The target was a GCN5-related N-acetyltransferase from the Terrabacteria group: MEHLTLRPASLSDASAIARLMEQLGYPTETQEMEERLTGLLSQSDYQTLVAERNRRIVGMIGLHVGHSYEKNGVYGQIVALVVEQAHQGQHIGSSLVAEGERWLKTRGVQIIIVNSGMHRQAAHRFYEHLGYQATGIRLVKTFA

The starting binder was this nanobody: EVQLVESGGGLVQAGGSLRLSCVASGIILKGKQLAWYRQPPGNERDWVATIKAKDGMYADSVKGRFTVSRDNAKNTLYLQMNSLEPEDTATYYCWDSLKQIWGQGTLVTVSS

A model of the two together, with the target as the first chain:
């Protein structure tokens, strides 16, 4: 059986992560992803995990710990989750979320908010099966 | 100039322990994401463990037996390896995920 490895990302994963971002709907060149990862990997409040099978990156999750104004303490965010389409339905996404939740819990997080880049109906069902609940709407403003 | 130098490898019987060190020069390790990889004879490098701040993450094959840690005052990354098995035989490398640099490696041989 092909072993799935979950590990923190490094800058050498930029090309694979760029491919995953493109699948998620965000066309990304490798150099652009290298720039993003340089910032993300240097920040203690962010964690990027990749899922690897057969030396191929087949998924990733991006995590962030934020400080709450509404209560003392911290909250967690899943800011990206993507599994390569050919590898979906094999529990890779749930494995990534489980490891991400473990990391967030070690940081003192009690509440996790999902801000994945695309809100597909399948993504909502996926998170609901993991115990997440829809509680609001996301409002976005882009400055031009 | 940035260098990572591993040490602490050697021959050990199955069930034994070793502690590997990785001393950095030219960079400060505090706050950085640092990893251990290993290359078994005739094979590619495999991820072993990563530390970011005080949190360690481990490959399934070493969970519960290996511990990654850091001494910021000595600018040194450690890998404590317990309950060693012959399958742990490899050259062990430390790795800085941002600089993408490898050390020279330290050989660990676990005899049955």
């Amino acid at each position: 059986m092909e072993h799935l490895t979950l590990r923190p990302a490094s800058l050498s994963d930029a090309s694979a992560i760029a491919r995953l971002m493109e699948q998620l709907g965000y066309p990304t060149e490798t150099q652009e992803m290298e720039e993003r990862l340089t910032g993300l990997l240097s920040q203690s409040d962010y964690q990027t995990l990749v899922a690897e099978r057969n030396r191929r990156i087949v998924g990733m999750i991006g995590l962030h710990v934020g400080h709450s104004y509404e209560k003392n303490g911290v909250y967690g965010q899943i800011v990206a989750l993507v599994v390569e389409q050919a590898h979906q339905g094999q529990h890779i996404g749930s494995s990534l979320v489980a490891e991400g939740e473990r990391w967030l819990k070690t940081r003192g997080v009690q509440i996790i908010i999902v801000n994945s880049g695309m809100h597909r109906q399948a993504a909502h069902r996926f998170y609901e099966h993991l115990g997440y609940q829809a509680t609001g709407i996301r409002l976005v403003k882009t400055f031009a | 100039e940035v260098q990572l130098v591993e040490s602490g490898g050697g021959l050990v019987q199955a069930g034994g322990s070793l502690r590997l060190s990785c001393v950095a020069s030219g960079i400060i390790l505090k706050g950085k994401q640092l990893a251990w990889y290993r290359q078994p004879p005739g094979n590619e490098r495999d991820w072993v463990a990563t530390i970011k701040a005080k949190d360690g993450m481990y490959a399934d094959s070493v969970k519960g037996r290996f511990t990654v840690s850091r001494d910021n005052a000595k600018n040194t990354l450690y890998l404590q390896m317990n309950s060693l098995e012959p399958e742990d035989t490899a050259t062990y490398y430390c790795w800085d995920s941002l600089k993408q640099i490898w050390g020279q490696g330290t050989l660990v041989t676990v005899s049955s």

Every structure and change in binding described here was computed, not measured.

The starting nanobody, numbered sequentially, served as the template. The first design put glutamate in place of Gln100, a CDR3 residue that lay against the target's Leu11 and Ser12 and hydrogen-bonded to the latter's backbone. Predicted binding hardly moved. Glutamate kept the Ser12 contacts but let go of Leu11, and the binder's Leu98 left the target's Ser42, apparently at little cost. The template stayed.

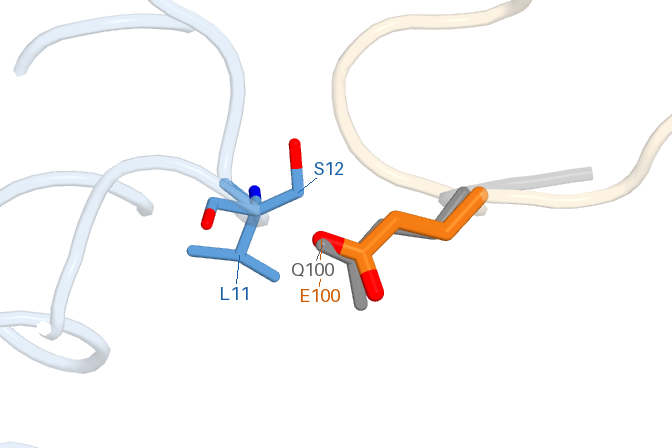
Glutamate (orange) in place of Gln100 (gray), with the target's Leu11 and Ser12 in blue. Throughout, dashed lines are the polar contacts of just the one model drawn; the discussion ignores those that don't recur across predictions.

Next came phenylalanine in place of Gln33, in CDR1, which hydrogen-bonded to the backbone of the target's Ala9. This was a far poorer predicted binder, with no reliable pose. A phenyl ring cannot supply that bond and may also have been too bulky.

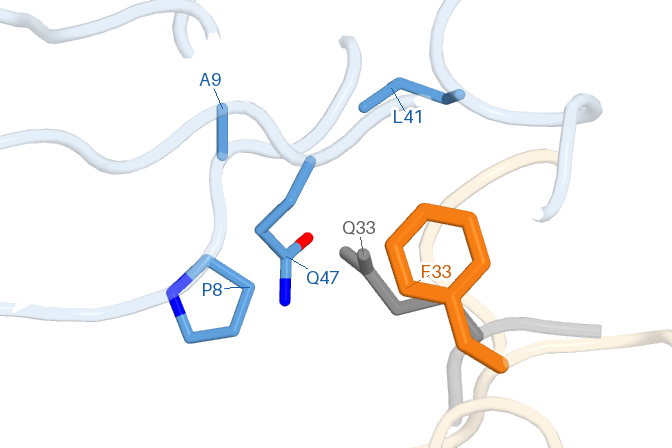
Phenylalanine in place of Gln33, near the target's Pro8, Ala9, Leu41 and Gln47.

The third design had glutamine in place of Lys52 and serine in place of Trp95. The CDR2 lysine bonded to the target's backbone at Gln43 and Tyr46, while the CDR3 tryptophan grazed Ser10 and Ser12. Predicted binding was about the same, and neither mutation was kept. Serine made no lasting contact, but Gln52 hydrogen-bonded to the target's Gln47, Trp103 and Arg107, and the binder's Gln33 also reached Gln47. The new bonds may have compensated for the old.

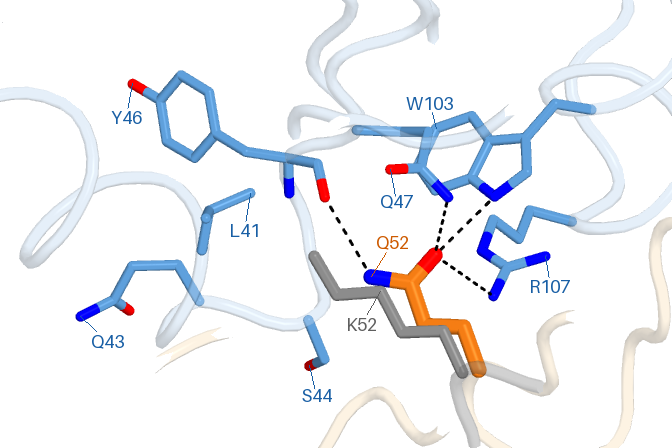
Glutamine in place of Lys52, with the target's Gln43, Tyr46, Gln47, Trp103 and Arg107.

Proline in place of Gln33, the partner of the target's Ala9, was paired with alanine in place of Leu98, which rested on the target's Thr38, Leu41 and Ser42. Together they were predicted to weaken binding greatly, and the complex could not be placed with confidence. Losing either the amide or the hydrophobic bulk could have been responsible.

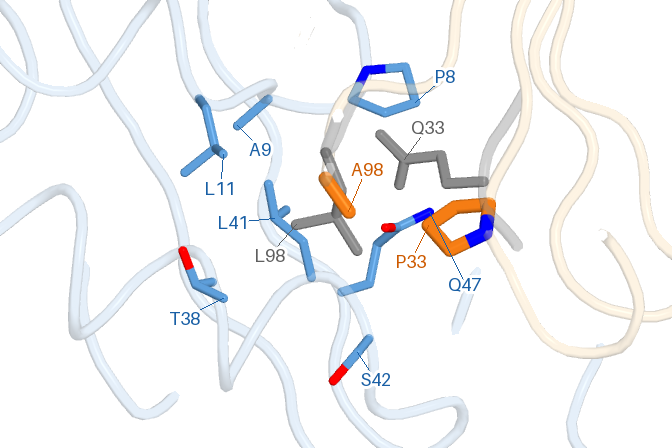
Proline in place of Gln33 and alanine in place of Leu98, with the target's Ala9, Thr38, Leu41 and Ser42.

Then came valine in place of Thr50, a CDR2 residue lying against the target's Pro8. The result was a much poorer predicted binder whose pose was uncertain. Valine has nearly threonine's shape, so the hydroxyl may have mattered, though the contacts showed no bond for it.

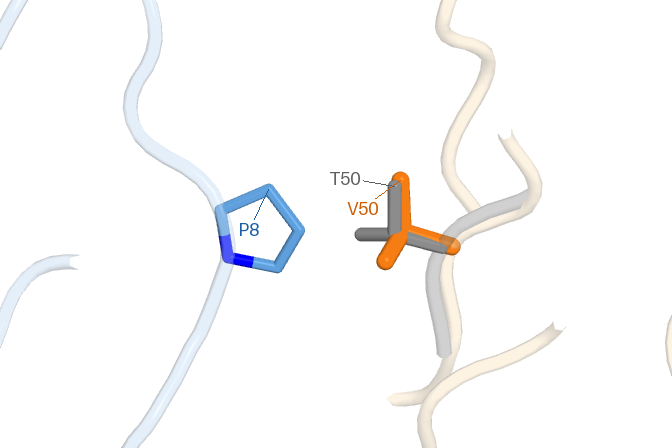
Valine in place of Thr50, beside the target's Pro8.

The next design carried serine in place of Asp55, which brushed the target's Trp103, Thr106 and Arg107, and leucine in place of Gln100, on the target's Leu11 and Ser12. It was a comparable predicted binder and was not adopted. Serine still skimmed Trp103 and Thr106, while leucine kept glutamine's packing without its hydrogen bond, suggesting that this bond was dispensable.

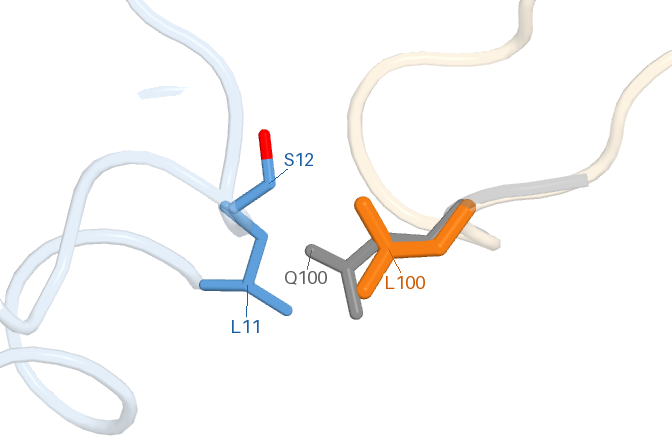
Leucine in place of Gln100, with the target's Leu11 and Ser12.

Asparagine in place of Gln33 came with isoleucine in place of Ser97. The glutamine bonded to the target's Ala9, and the CDR3 serine sat against the target's Ser10 and paired backbones with Leu11. Binding was predicted to weaken sharply, and no dependable pose emerged. The shorter amide may have fallen short, or the branched isoleucine may have fitted badly.

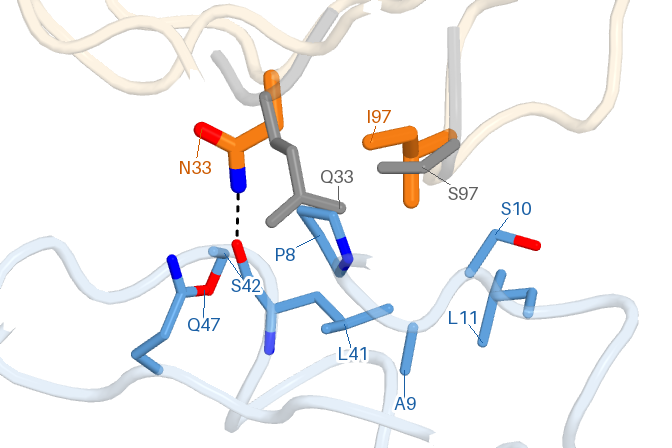
Asparagine in place of Gln33 and isoleucine in place of Ser97, with the target's Ala9, Ser10 and Leu11.

Proline in place of Ser97 and aspartate in place of Gln100 altered the CDR3 residues lining the target from Ser10 to Ser12. This made a far poorer predicted binder, without a settled pose. Proline may have strained the loop, but its effect could not be separated from the aspartate's.

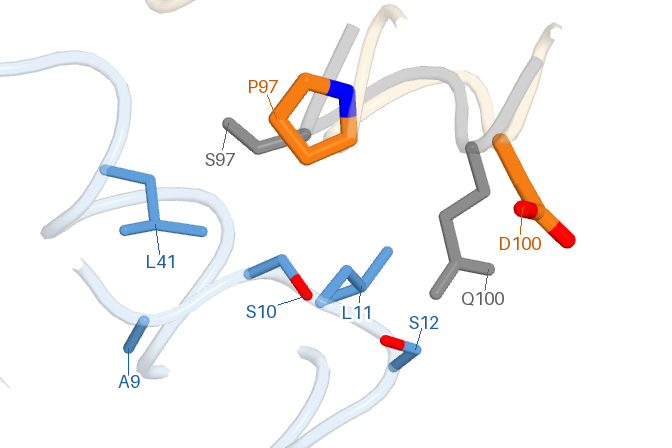
Proline in place of Ser97 and aspartate in place of Gln100, along the target's Ser10, Leu11 and Ser12.

Another design combined phenylalanine in place of Met57 with leucine in place of Gln100. The CDR2 methionine touched the target's Leu6, Arg7, Pro8, Leu49 and Glu99, and the glutamine its Leu11 and Ser12. The pair was predicted to strengthen binding, and this design became the template. The ring lay against the target's Pro8, Gln47, Leu49 and Trp103, leucine kept glutamine's neighbours, and the binder's Asp55 now met Trp103 and hydrogen-bonded to it. An aromatic ring plausibly suited that largely hydrophobic patch, although neither mutation was tried alone.

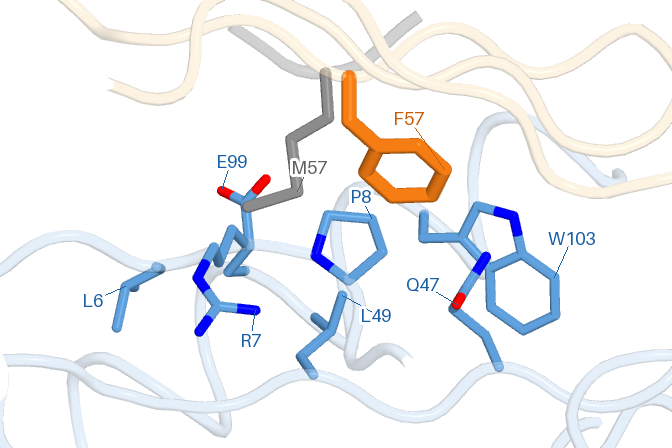
Phenylalanine in place of Met57, among the target's Pro8, Gln47, Leu49 and Trp103.

Arginine in place of Phe57 followed, at that same patch around the target's Pro8 and Leu49. It was predicted to weaken binding severely, leaving no trustworthy pose. Burying a charge among those nonpolar side chains was probably costly.

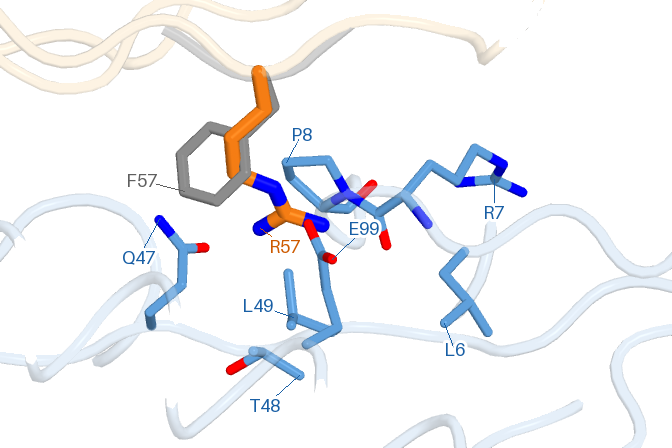
Arginine in place of Phe57, overlaid on the template's pose, with the target's Pro8, Gln47 and Leu49.

Next was aspartate in place of Ser97, which touched the target's Ser10 and paired backbones with Leu11. This was a better predicted binder and became the template. Aspartate kept those contacts and added side-chain and backbone hydrogen bonds to Ser10, which the binder's Trp95 now bonded to as well. A short carboxylate probably made a good partner for that serine's hydroxyl.

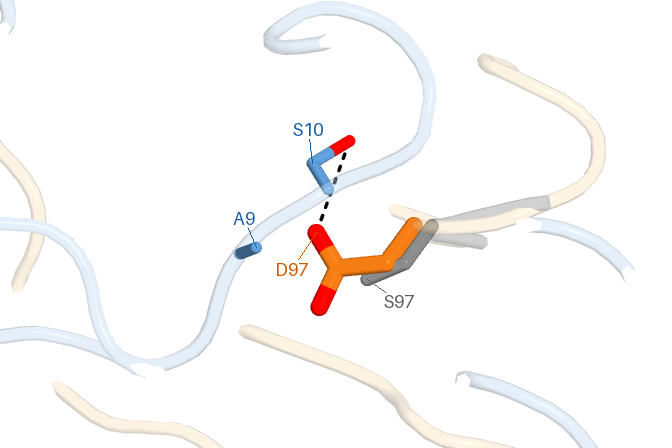
Aspartate in place of Ser97, beside the target's Ala9 and Ser10.

Serine in place of Asp55 and proline in place of Asp97 changed the residues bonded to the target's Trp103 and Ser10, respectively. The design was a much poorer predicted binder. Proline preserved the packing and backbone bonds, but the side-chain bonds to Ser10 from binder positions 95 and 97 vanished, and Ser55 only grazed the target's helix. Either site could have accounted for the drop.

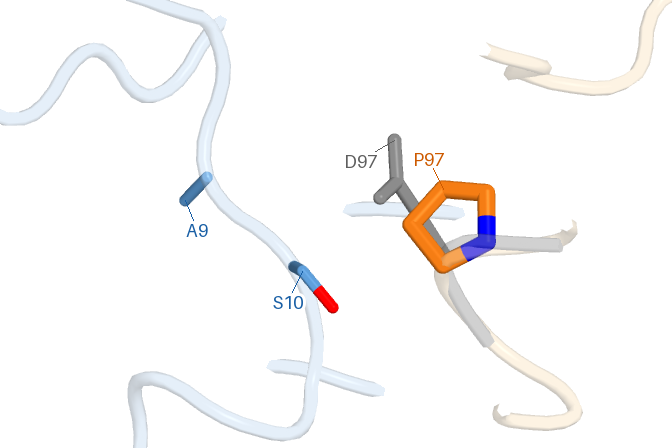
Proline in place of Asp97, beside the target's Ala9 and Ser10.

In CDR1, asparagine in place of Ile28 and isoleucine in place of Leu29 changed residues with no persistent target contact. The mutations were predicted to strengthen binding, and both entered the template. Neither new residue engaged the target. The backbone of the binder's Gly56 gained a bond to the target's Arg102, while the binder's Trp95 and Asp97 lost their side-chain bonds to the target's Ser10. The contacts did not clearly explain the gain.

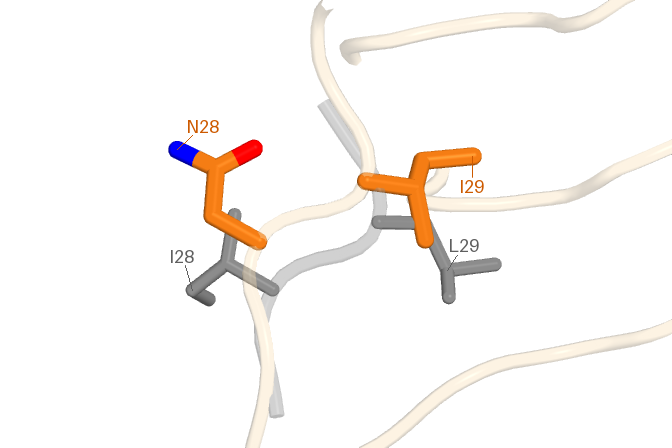
Asparagine in place of Ile28 and isoleucine in place of Leu29, with no target residue nearby.

Isoleucine in place of Asp97, on the target's Ser10 and Leu11, was joined by glutamine in place of Leu98, on its Thr38 and Leu41. A far poorer predicted binder resulted. Isoleucine kept the Leu11 pairing and reached Leu41 but lost the backbone bond to Ser10, and glutamine held only Leu41. The binder's Gln33 switched from the target's Ala9 to Leu41, its Trp47 and Lys52 each lost some contact, and its Lys63 approached the target's like-charged Arg102. The whole interface seemed to have shifted.

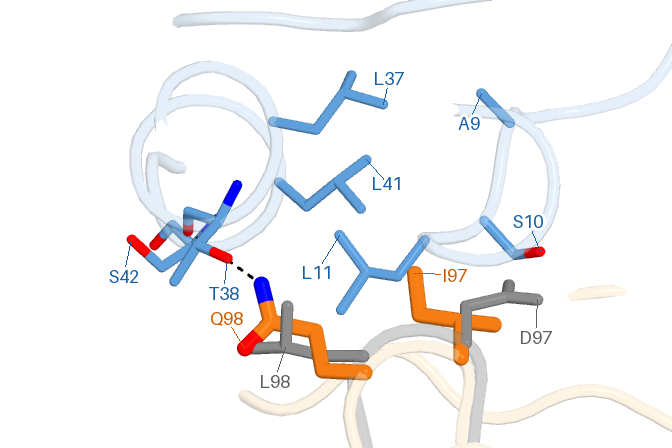
Isoleucine in place of Asp97 and glutamine in place of Leu98, with the target's Ser10, Leu11, Thr38 and Leu41.

Then came threonine in place of Gly56, whose backbone bonded to the target's Arg102. Predicted binding was essentially unchanged, so the template stood. Threonine made no steady contact, but the binder's Asp97 regained its side-chain bond to the target's Ser10, perhaps an even trade.

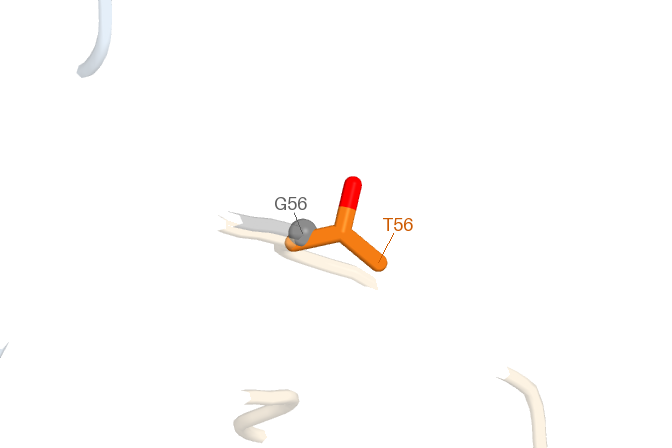
Threonine in place of Gly56, with no target residue close enough to draw.

Isoleucine in place of Leu34 changed a CDR1 residue that had no stable contact with the target. It gave a similar predicted binder and was not retained. Isoleucine also stayed off the interface, and although the binder's Trp95 and Asp97 recovered their bonds to the target's Ser10, these apparently added little here.

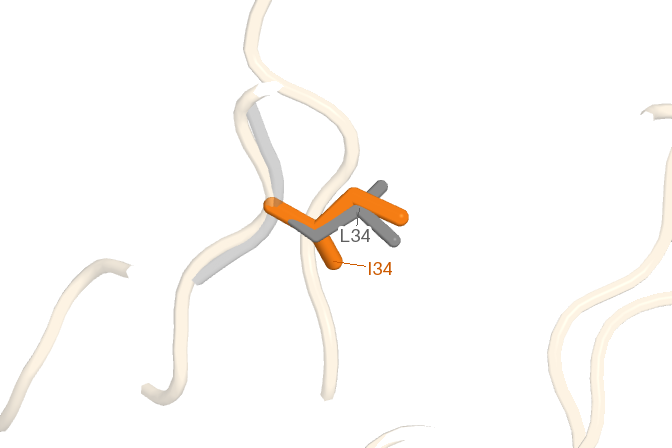
Isoleucine in place of Leu34, with no target residue nearby.

Isoleucine in place of Thr50 revisited the contact with the target's Pro8. This was predicted to weaken binding greatly, and no convincing pose was found. As with valine, a nonpolar branched side chain had replaced a polar one, again suggesting a role for the hydroxyl.

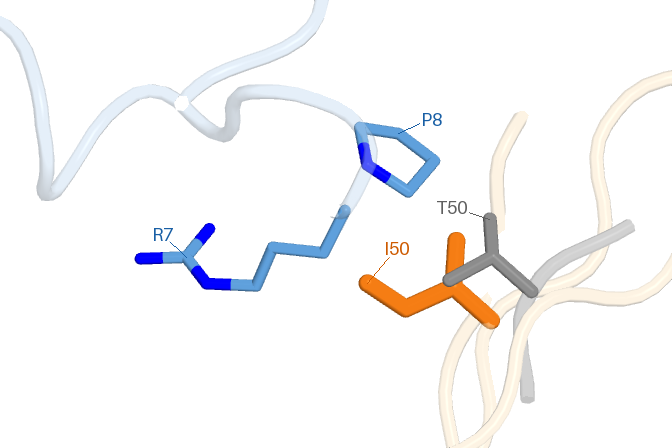
Isoleucine in place of Thr50, beside the target's Arg7 and Pro8.

Isoleucine in place of Leu34 returned alongside aspartate in place of Lys54, in CDR2, neither original residue being in steady contact with the target. Predicted binding stayed level, and the template was kept. The same bonds to the target's Ser10 reappeared, but neither new residue engaged the target, which probably explained why even a charge reversal was tolerated.

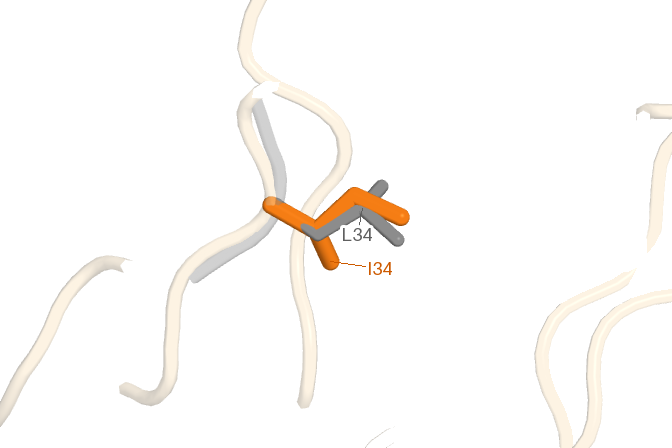
Isoleucine in place of Leu34, with no target residue within drawing range.

The best design overall carried Asn28, Ile29, Phe57, Asp97 and Leu100, and was a far better predicted binder than the start: EVQLVESGGGLVQAGGSLRLSCVASGINIKGKQLAWYRQPPGNERDWVATIKAKDGFYADSVKGRFTVSRDNAKNTLYLQMNSLEPEDTATYYCWDDLKLIWGQGTLVTVSS

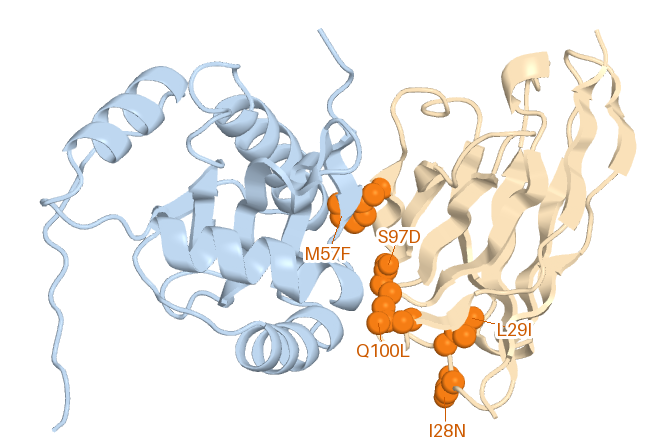
The whole final complex, with the target pale blue, the binder pale orange and the mutated side chains as orange spheres.

The predictions favored a binder that followed the target from Thr5 to Ser12. In the nanobody's framework, which was never varied, Trp47 covered the start of that stretch, and Glu44 and Asp46 formed salt bridges with the target's Arg55. In the loops, they favored phenylalanine at 57 against the target's Pro8, Leu49 and Trp103, aspartate at 97 beside Ser10, glutamine at 33 reaching Ala9, and threonine at 50 on Pro8. Leucine at 98 appeared to suit the target's Thr38 and Leu41, though it was only changed in combination. Binder position 52 accepted lysine or glutamine as a hydrogen-bond donor, and 100 tolerated polar or nonpolar side chains. The predictions argued against arginine at 57, phenylalanine at 33, and valine or isoleucine at 50, and less certainly, since they came with other mutations, against proline or isoleucine at 97.